# Mutating a nanobody against FAD assembly factor SdhE

The target was FAD assembly factor SdhE from Anaplasmataceae.

Target sequence: MNELLVKRKKLLYRSLHRGCKEMDIILGNFASHYIHLLSSEDIDKYETIVSTNDHQLYKYIIGQDPIPQYLDNSIMKNIISFNESLVRSKLLA

Starting nanobody, numbered sequentially along the chain: QLQLVESGGGLVQAGGSMRLSCAASRNIFGYLFGWHRQAPGKQRELVAKIGSRRIDYADSVKGRFTISRDNTKNTVYLQMNSLKVEDTAVYYCAAVSFTGDEPYWGQGTQVTVSS

Structure prediction before any mutation:
């Protein structure tokens, strides 16, 4: 089995099964759409994000706390932007 | 549950300015906000929206209206400048959480622009 393929499957599972409703939705939606499109470098960035404590990660994503430098990358920006794009249609209704 | 109360509407002369406020009943982190308006006989339309990073405006108000948020006051604002008669409408504040639940709506505030 390809090690990168196994890593993507494990990250997808971890994204969908956070144990926190908000983080299940935010990371689950992102991983479901993008996990197979991310480069290996981007996968490493995503793994660092996914390994962060949910309570703190949620505060970073919603803008309550500043994003620390080690998480301030293109993948974090894409997670935030993608989730906002998914929910903005609710404001158009 | 999140409750939203709009204020700041009223009568204003064309070319004038007005600021609307949307006061939330709890902290507003984790919510995207929108201002909508509905003129008599027209469909409700999104005027402006604000998330954690991104602000968007309808073309009809771009350059004249500014949306902002003050997270410490749990309040979202709509600054309306260079007002036109066609801006006359009931203005509604709406919020949706990052989880995508159904939006919360305020009761609306009337804005009337006279020529």
């Amino acid at each position: 089995m390809n090690e990168l393929l196994v890593k993507r499957k494990k990250l997808l599972y971890r994204s969908l099964h956070r144990g926190c409703k908000e983080m299940d939705i935010i990371l689950g939606n992102f991983a479901s759409h993008y996990i197979h499109l991310l480069s290996s470098e981007d996968i490493d960035k995503y793994e660092t994000i996914v390994s962060t404590n949910d309570h703190q990660l949620y505060k970073y994503i919603i803008g309550q706390d500043p994003i620390p430098q080690y998480l301030d990358n293109s993948i974090m920006k894409n997670i935030i932007s993608f989730n906002e794009s998914l929910v903005r249609s609710k404001l158009l209704a | 549950q999140l409750q939203l109360v709009e204020s700041g509407g009223g009568l204003v002369q064309a070319g004038g300015s007005m600021r609307l406020s949307c006061a939330a009943s709890r902290n507003i982190f984790g919510y995207l906000f929108g201002w909508h308006r509905q003129a008599p006989g027209k469909q409700r339309e999104l005027v402006a929206k604000i998330g954690s990073r991104r602000i968007d405006y309808a073309d009809s108000v771009k350059g004249r209206f500014t949306i902002s948020r003050d997270n410490t006051k749990n309040t979202v604002y709509l600054q309306m400048n260079s007002l036109k008669v066609e801006d006359t409408a009931v203005y509604y504040c709406a919020a949706v959480s990052f989880t995508g639940d159904e939006p919360y709506w305020g009761q609306g505030t009337q804005v009337t622009v006279s020529s």

All structures and binding effects described here were computed, not measured.

## Trial 1: Thr99Ser

Thr99Ser, in the binder's CDR3 loop, was predicted to impair binding, so the starting design remained the incumbent, the best design so far. Serine keeps threonine's hydroxyl but lacks its methyl group. Neither design could be placed reliably on the target, so no specific contact explained the loss.

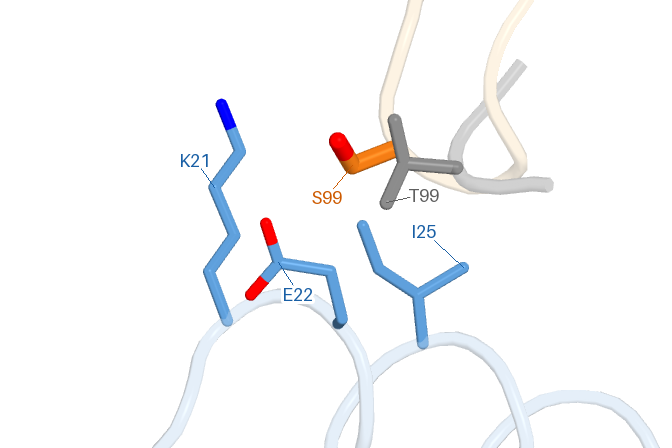
Thr99Ser with target Lys21, Glu22 and Ile25; close-ups show the old side chain in gray, the new one in orange and target residues in blue. The close-ups each come from a single predicted structure, whose polar contacts are dashed; some don't hold up in repeat predictions, and the text doesn't count them.

## Trial 2: Phe98Gln

Phe98Gln in CDR3 was predicted to be tolerated, with no clear gain. Whereas the phenylalanine's partners were uncertain, the glutamine rested against target Tyr58 and Ile62 and hydrogen-bonded to target Asn83. Plausible contacts did not amount to a better design, and the mutation was not kept.

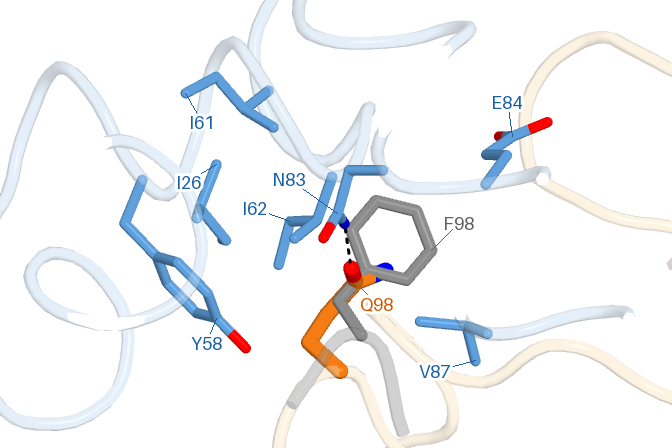
Phe98Gln with target residues including Tyr58, Ile62 and Asn83.

## Trial 3: Val96Gln

The CDR3 mutation Val96Gln was expected to reduce affinity and was dropped. It replaced a compact hydrophobic side chain with a longer, polar one that is more costly to bury. That cost was only a possible cause, since the binding orientation was uncertain before and after.

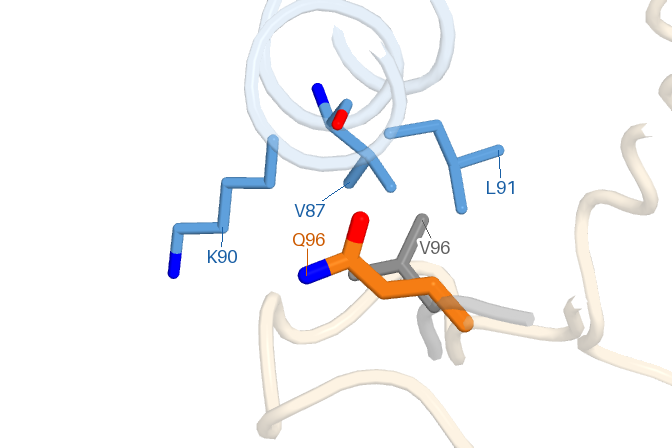
Val96Gln with target Val87, Lys90 and Leu91.

## Trial 4: Gly30Ser

In CDR1, Gly30Ser was predicted to be damaging, and the glycine stayed. No dependable contacts were available for either design. Glycine can adopt backbone conformations that are unfavorable for other residues, so even a small side chain may have disturbed the loop.

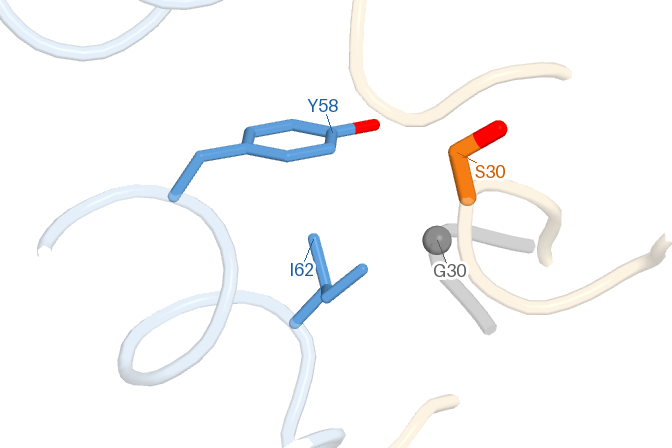
Gly30Ser with target Tyr58 and Ile62.

## Trial 5: Val96Tyr

Val96Tyr was predicted to impair binding and was set aside. The model again failed to settle on an interface. Tyrosine and glutamine are both larger and more polar than valine, so together their results suggested a preference for a compact, nonpolar residue at this CDR3 position.

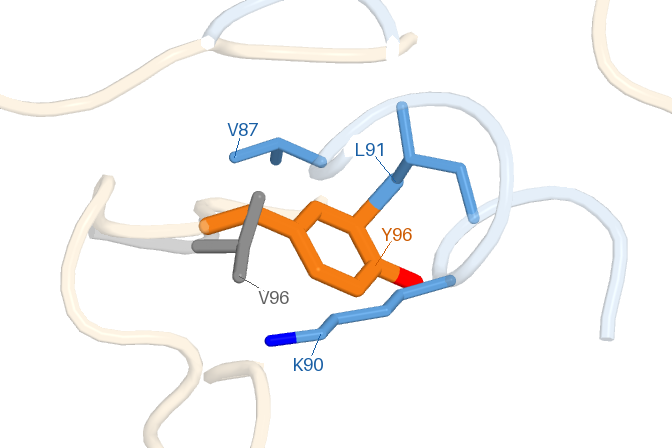
Val96Tyr with target Val87, Lys90 and Leu91.

## Trial 6: Gly100Trp

Reduced affinity was expected from Gly100Trp in CDR3, so the incumbent stood. Neither complex was defined well enough to show why. A bulky indole ring may have been hard to accommodate where there had been no side chain.

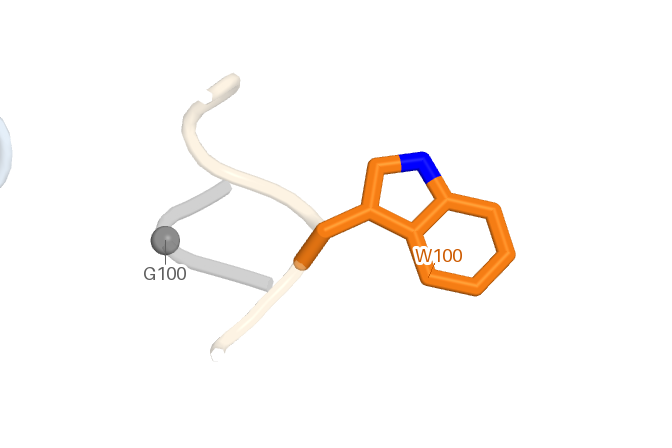
Gly100Trp, with the old binder laid onto the new pose and no target residue near enough to be drawn.

## Trial 7: Leu32Lys

Leu32Lys in CDR1 was predicted to be damaging and was discarded. It exchanged a hydrophobic side chain for a long, positively charged one. Such a charge is unfavorable in nonpolar surroundings, although neither design gave a trustworthy placement to test that explanation.

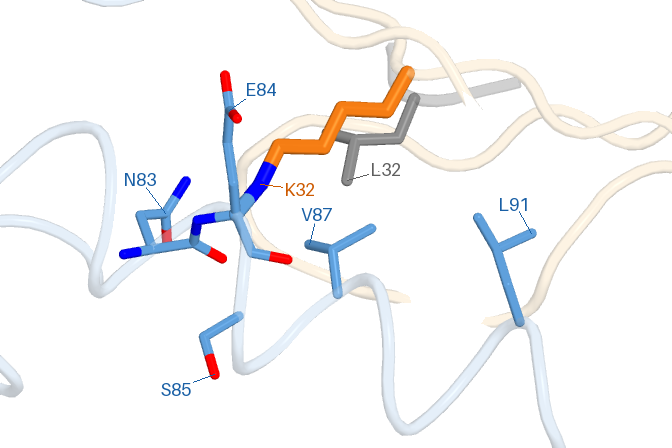
Leu32Lys with target residues including Glu84, Val87 and Leu91.

## Trial 8: Ala95Val

At the base of CDR3, Ala95Val was expected to reduce affinity, and alanine was retained. Valine's branched side chain might have crowded the foot of the loop, but the interface remained unresolved with either residue.

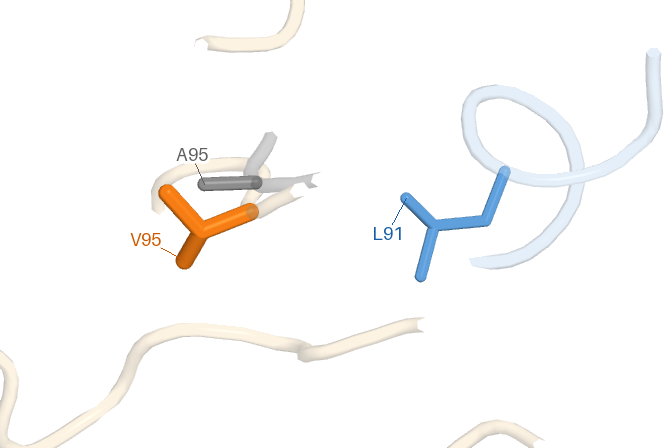
Ala95Val with target Leu91.

## Trial 9: Gly100Gln

Gly100Gln left predicted binding essentially unchanged and was not carried forward. Contacts were uncertain in both designs. Read alongside Gly100Trp, the result suggested that this CDR3 position could accept a flexible side chain more readily than a large, rigid ring.

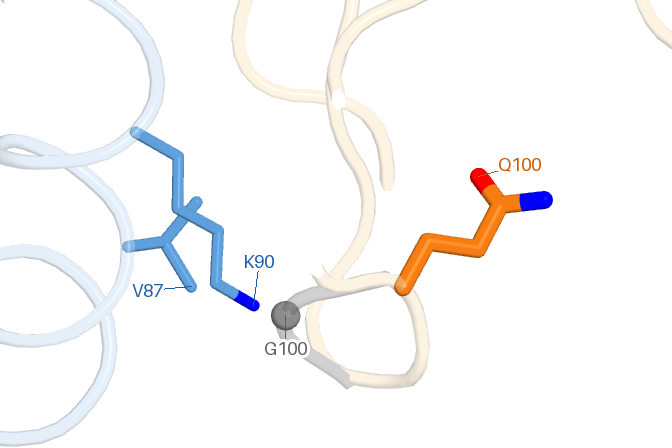
Gly100Gln with target Val87 and Lys90.

## Trial 10: Leu32Val

Leu32Val was predicted to improve binding, and the variant became the incumbent. The previously uncertain complex now had a well-defined arrangement, with binder Val32 packed against target Val87 and Leu91.

Those target residues lay about a helical turn apart, forming a hydrophobic patch. Valine is nonpolar like leucine but shorter, which may have let CDR1 sit more comfortably against the helix. The same reading fitted the poorer result with long, charged lysine.

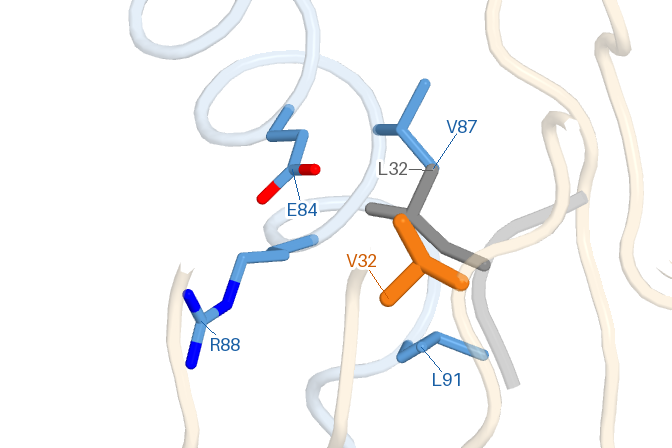
Leu32Val with target Glu84, Val87, Arg88 and Leu91.

## Trial 11: Gly51Asn

Added to the Val32 incumbent, Gly51Asn in CDR2 was predicted to impair binding and was rejected. The glycine had only grazed target Glu84, yet with asparagine the binder could no longer be positioned reliably. Glycine's value probably lay in its small size or backbone freedom.

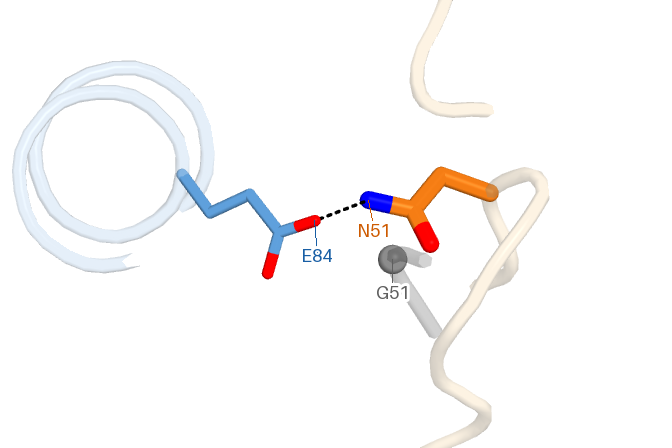
Gly51Asn with target Glu84.

## Trial 12: Arg54Thr

Arg54Thr in CDR2 was expected to enhance affinity greatly, and it joined Leu32Val in the incumbent. Binder Arg54 had held its positive charge close to that of target Arg88. The smaller, neutral threonine packed against target Ser81 and Glu84 and hydrogen-bonded to Glu84 through both its backbone and its side chain.

Elsewhere, binder Val32 traded its contact with target Leu91 for one with Glu84. Binder Leu46 gained packing against target Arg88, while binder Lys49 lost its close like-charge approach to that arginine. Relief of repulsion and the new hydrogen bonding probably both contributed, although this trial could not separate them.

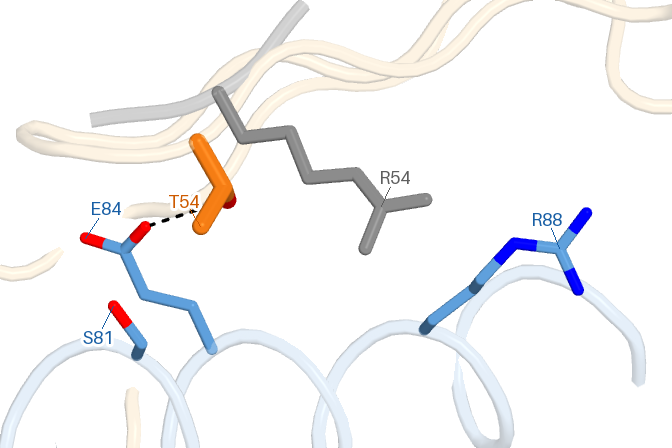
Arg54Thr with target Ser81, Glu84 and Arg88.

## Trial 13: Gly51Pro

Gly51Pro was predicted to be severely damaging, leaving the incumbent in place. The glycine had again made only marginal contact with target Glu84, and the proline variant had no dependable binding orientation. Proline restricts the backbone and lacks an amide hydrogen, so it may have distorted the stretch of CDR2 that engaged Glu84. As with asparagine, the result pointed to a structural role for glycine.

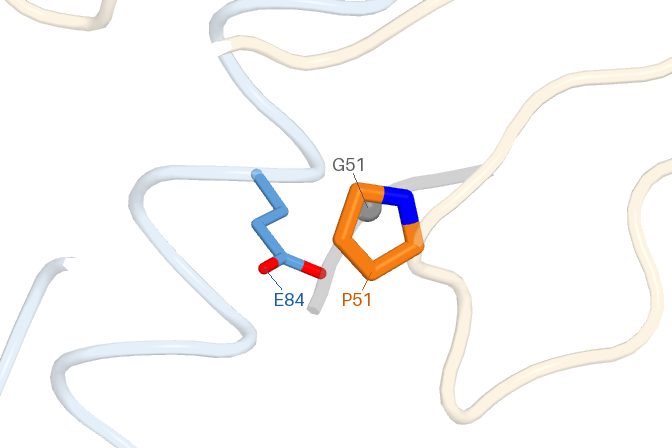
Gly51Pro with target Glu84, the variant laid onto the earlier design's pose.

## Trial 14: Val32His

A large reduction in affinity was expected from Val32His, and valine was kept. Binder Val32 had nestled against target Glu84 and Val87, whereas histidine left the complex poorly defined. Its larger, more polar ring probably fitted badly against the helix, consistent with valine's advantage over leucine.

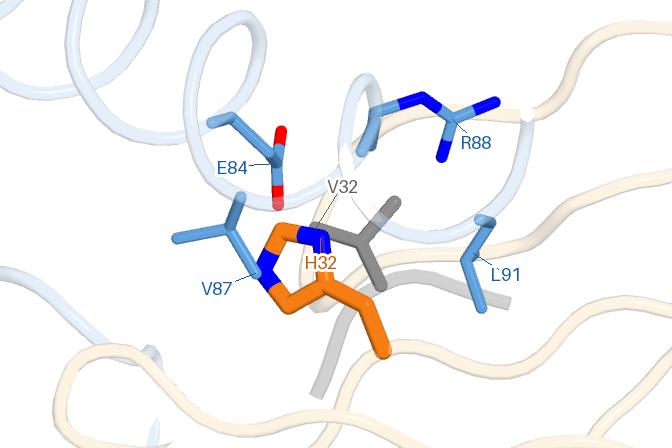
Val32His with target Glu84, Val87, Arg88 and Leu91.

## Trial 15: Phe98Ile

Phe98Ile in CDR3 was predicted to be advantageous and entered the incumbent. The phenylalanine had contacted target Ile26, Ile61, Asn83 and Glu84, of which isoleucine retained Ile26 and Glu84. Neighboring binder Thr99 gained packing against target Ile26, while binder Thr54 stopped packing against Glu84 but kept its hydrogen bonds.

The contacts alone did not explain the gain. A smaller hydrophobic residue may have let the loop settle better around target Ile26. Polar glutamine had brought no gain here, although it was tried in the starting design.

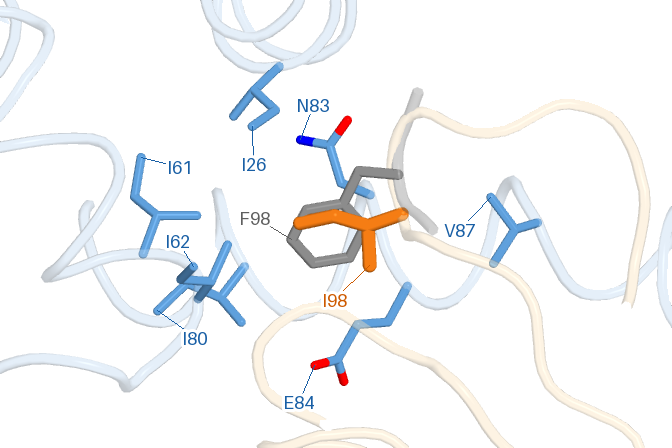
Phe98Ile with target residues including Ile26, Ile61, Asn83 and Glu84.

## Trial 16: Pro103Ala

Pro103Ala, near the end of CDR3, was predicted to be neutral and was not adopted. Proline and alanine both merely brushed target Lys90 and Leu91, as befitted a peripheral position. Binder Leu46 lost its packing against target Arg88 without an evident overall cost.

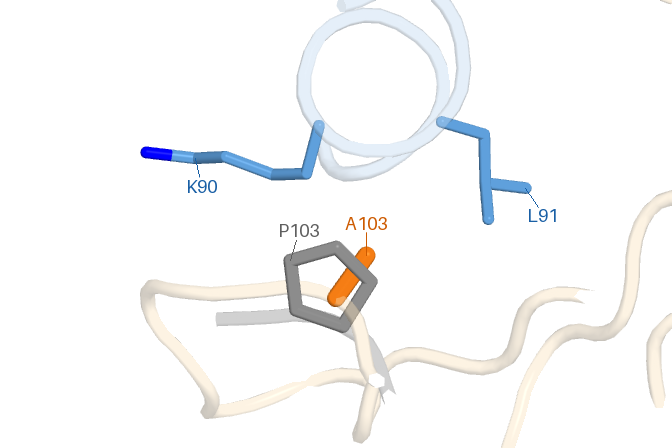
Pro103Ala with target Lys90 and Leu91.

## The final design: Leu32Val, Arg54Thr and Phe98Ile

The best design combined these three mutations. It had a confidently modelled interface and was predicted to bind far better than the starting nanobody.

Final sequence: QLQLVESGGGLVQAGGSMRLSCAASRNIFGYVFGWHRQAPGKQRELVAKIGSRTIDYADSVKGRFTISRDNTKNTVYLQMNSLKVEDTAVYYCAAVSITGDEPYWGQGTQVTVSS

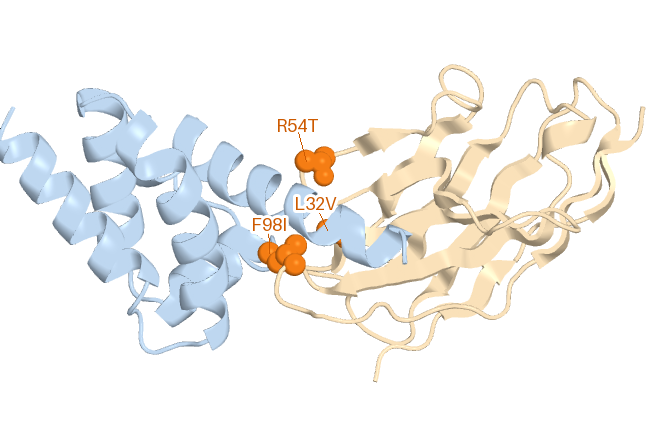
The whole final complex, with the target in pale blue, the binder in pale orange and the side chains that differ from the start as orange spheres.

## What the predictions favored against SdhE

The predictions favored compact side chains facing the helical target surface from Ile80 to Leu92. Binder Val32 and Val96 both covered target Val87, with Val96 also reaching Lys90 and Leu91. Framework residues took part too: binder His36 packed against target Leu91 and hydrogen-bonded to its backbone, and binder Leu46 met target Arg88 and Leu92.

The target's charged residues called for complementary partners. Glu84 accepted hydrogen bonds from binder Ser52, Arg53 and Thr54, and a small, neutral hydroxyl-bearing residue at position 54 was strongly preferred to arginine. Target Lys90 formed a salt bridge with binder Asp101 and a hydrogen bond with the backbone of binder Gly100.

Beside that surface, binder Ile98 and Thr99 shared target Ile26, with a branched aliphatic residue preferred to an aromatic one at position 98 and threonine to serine at 99. Target Ile62 was held by packing from binder Phe29 and a backbone hydrogen bond with binder Gly30.

The predictions argued against positive charge at binder position 54, residues larger or more polar than valine at 32 and 96, added bulk at 95, tryptophan at 100, and replacing the glycines at 30 and 51.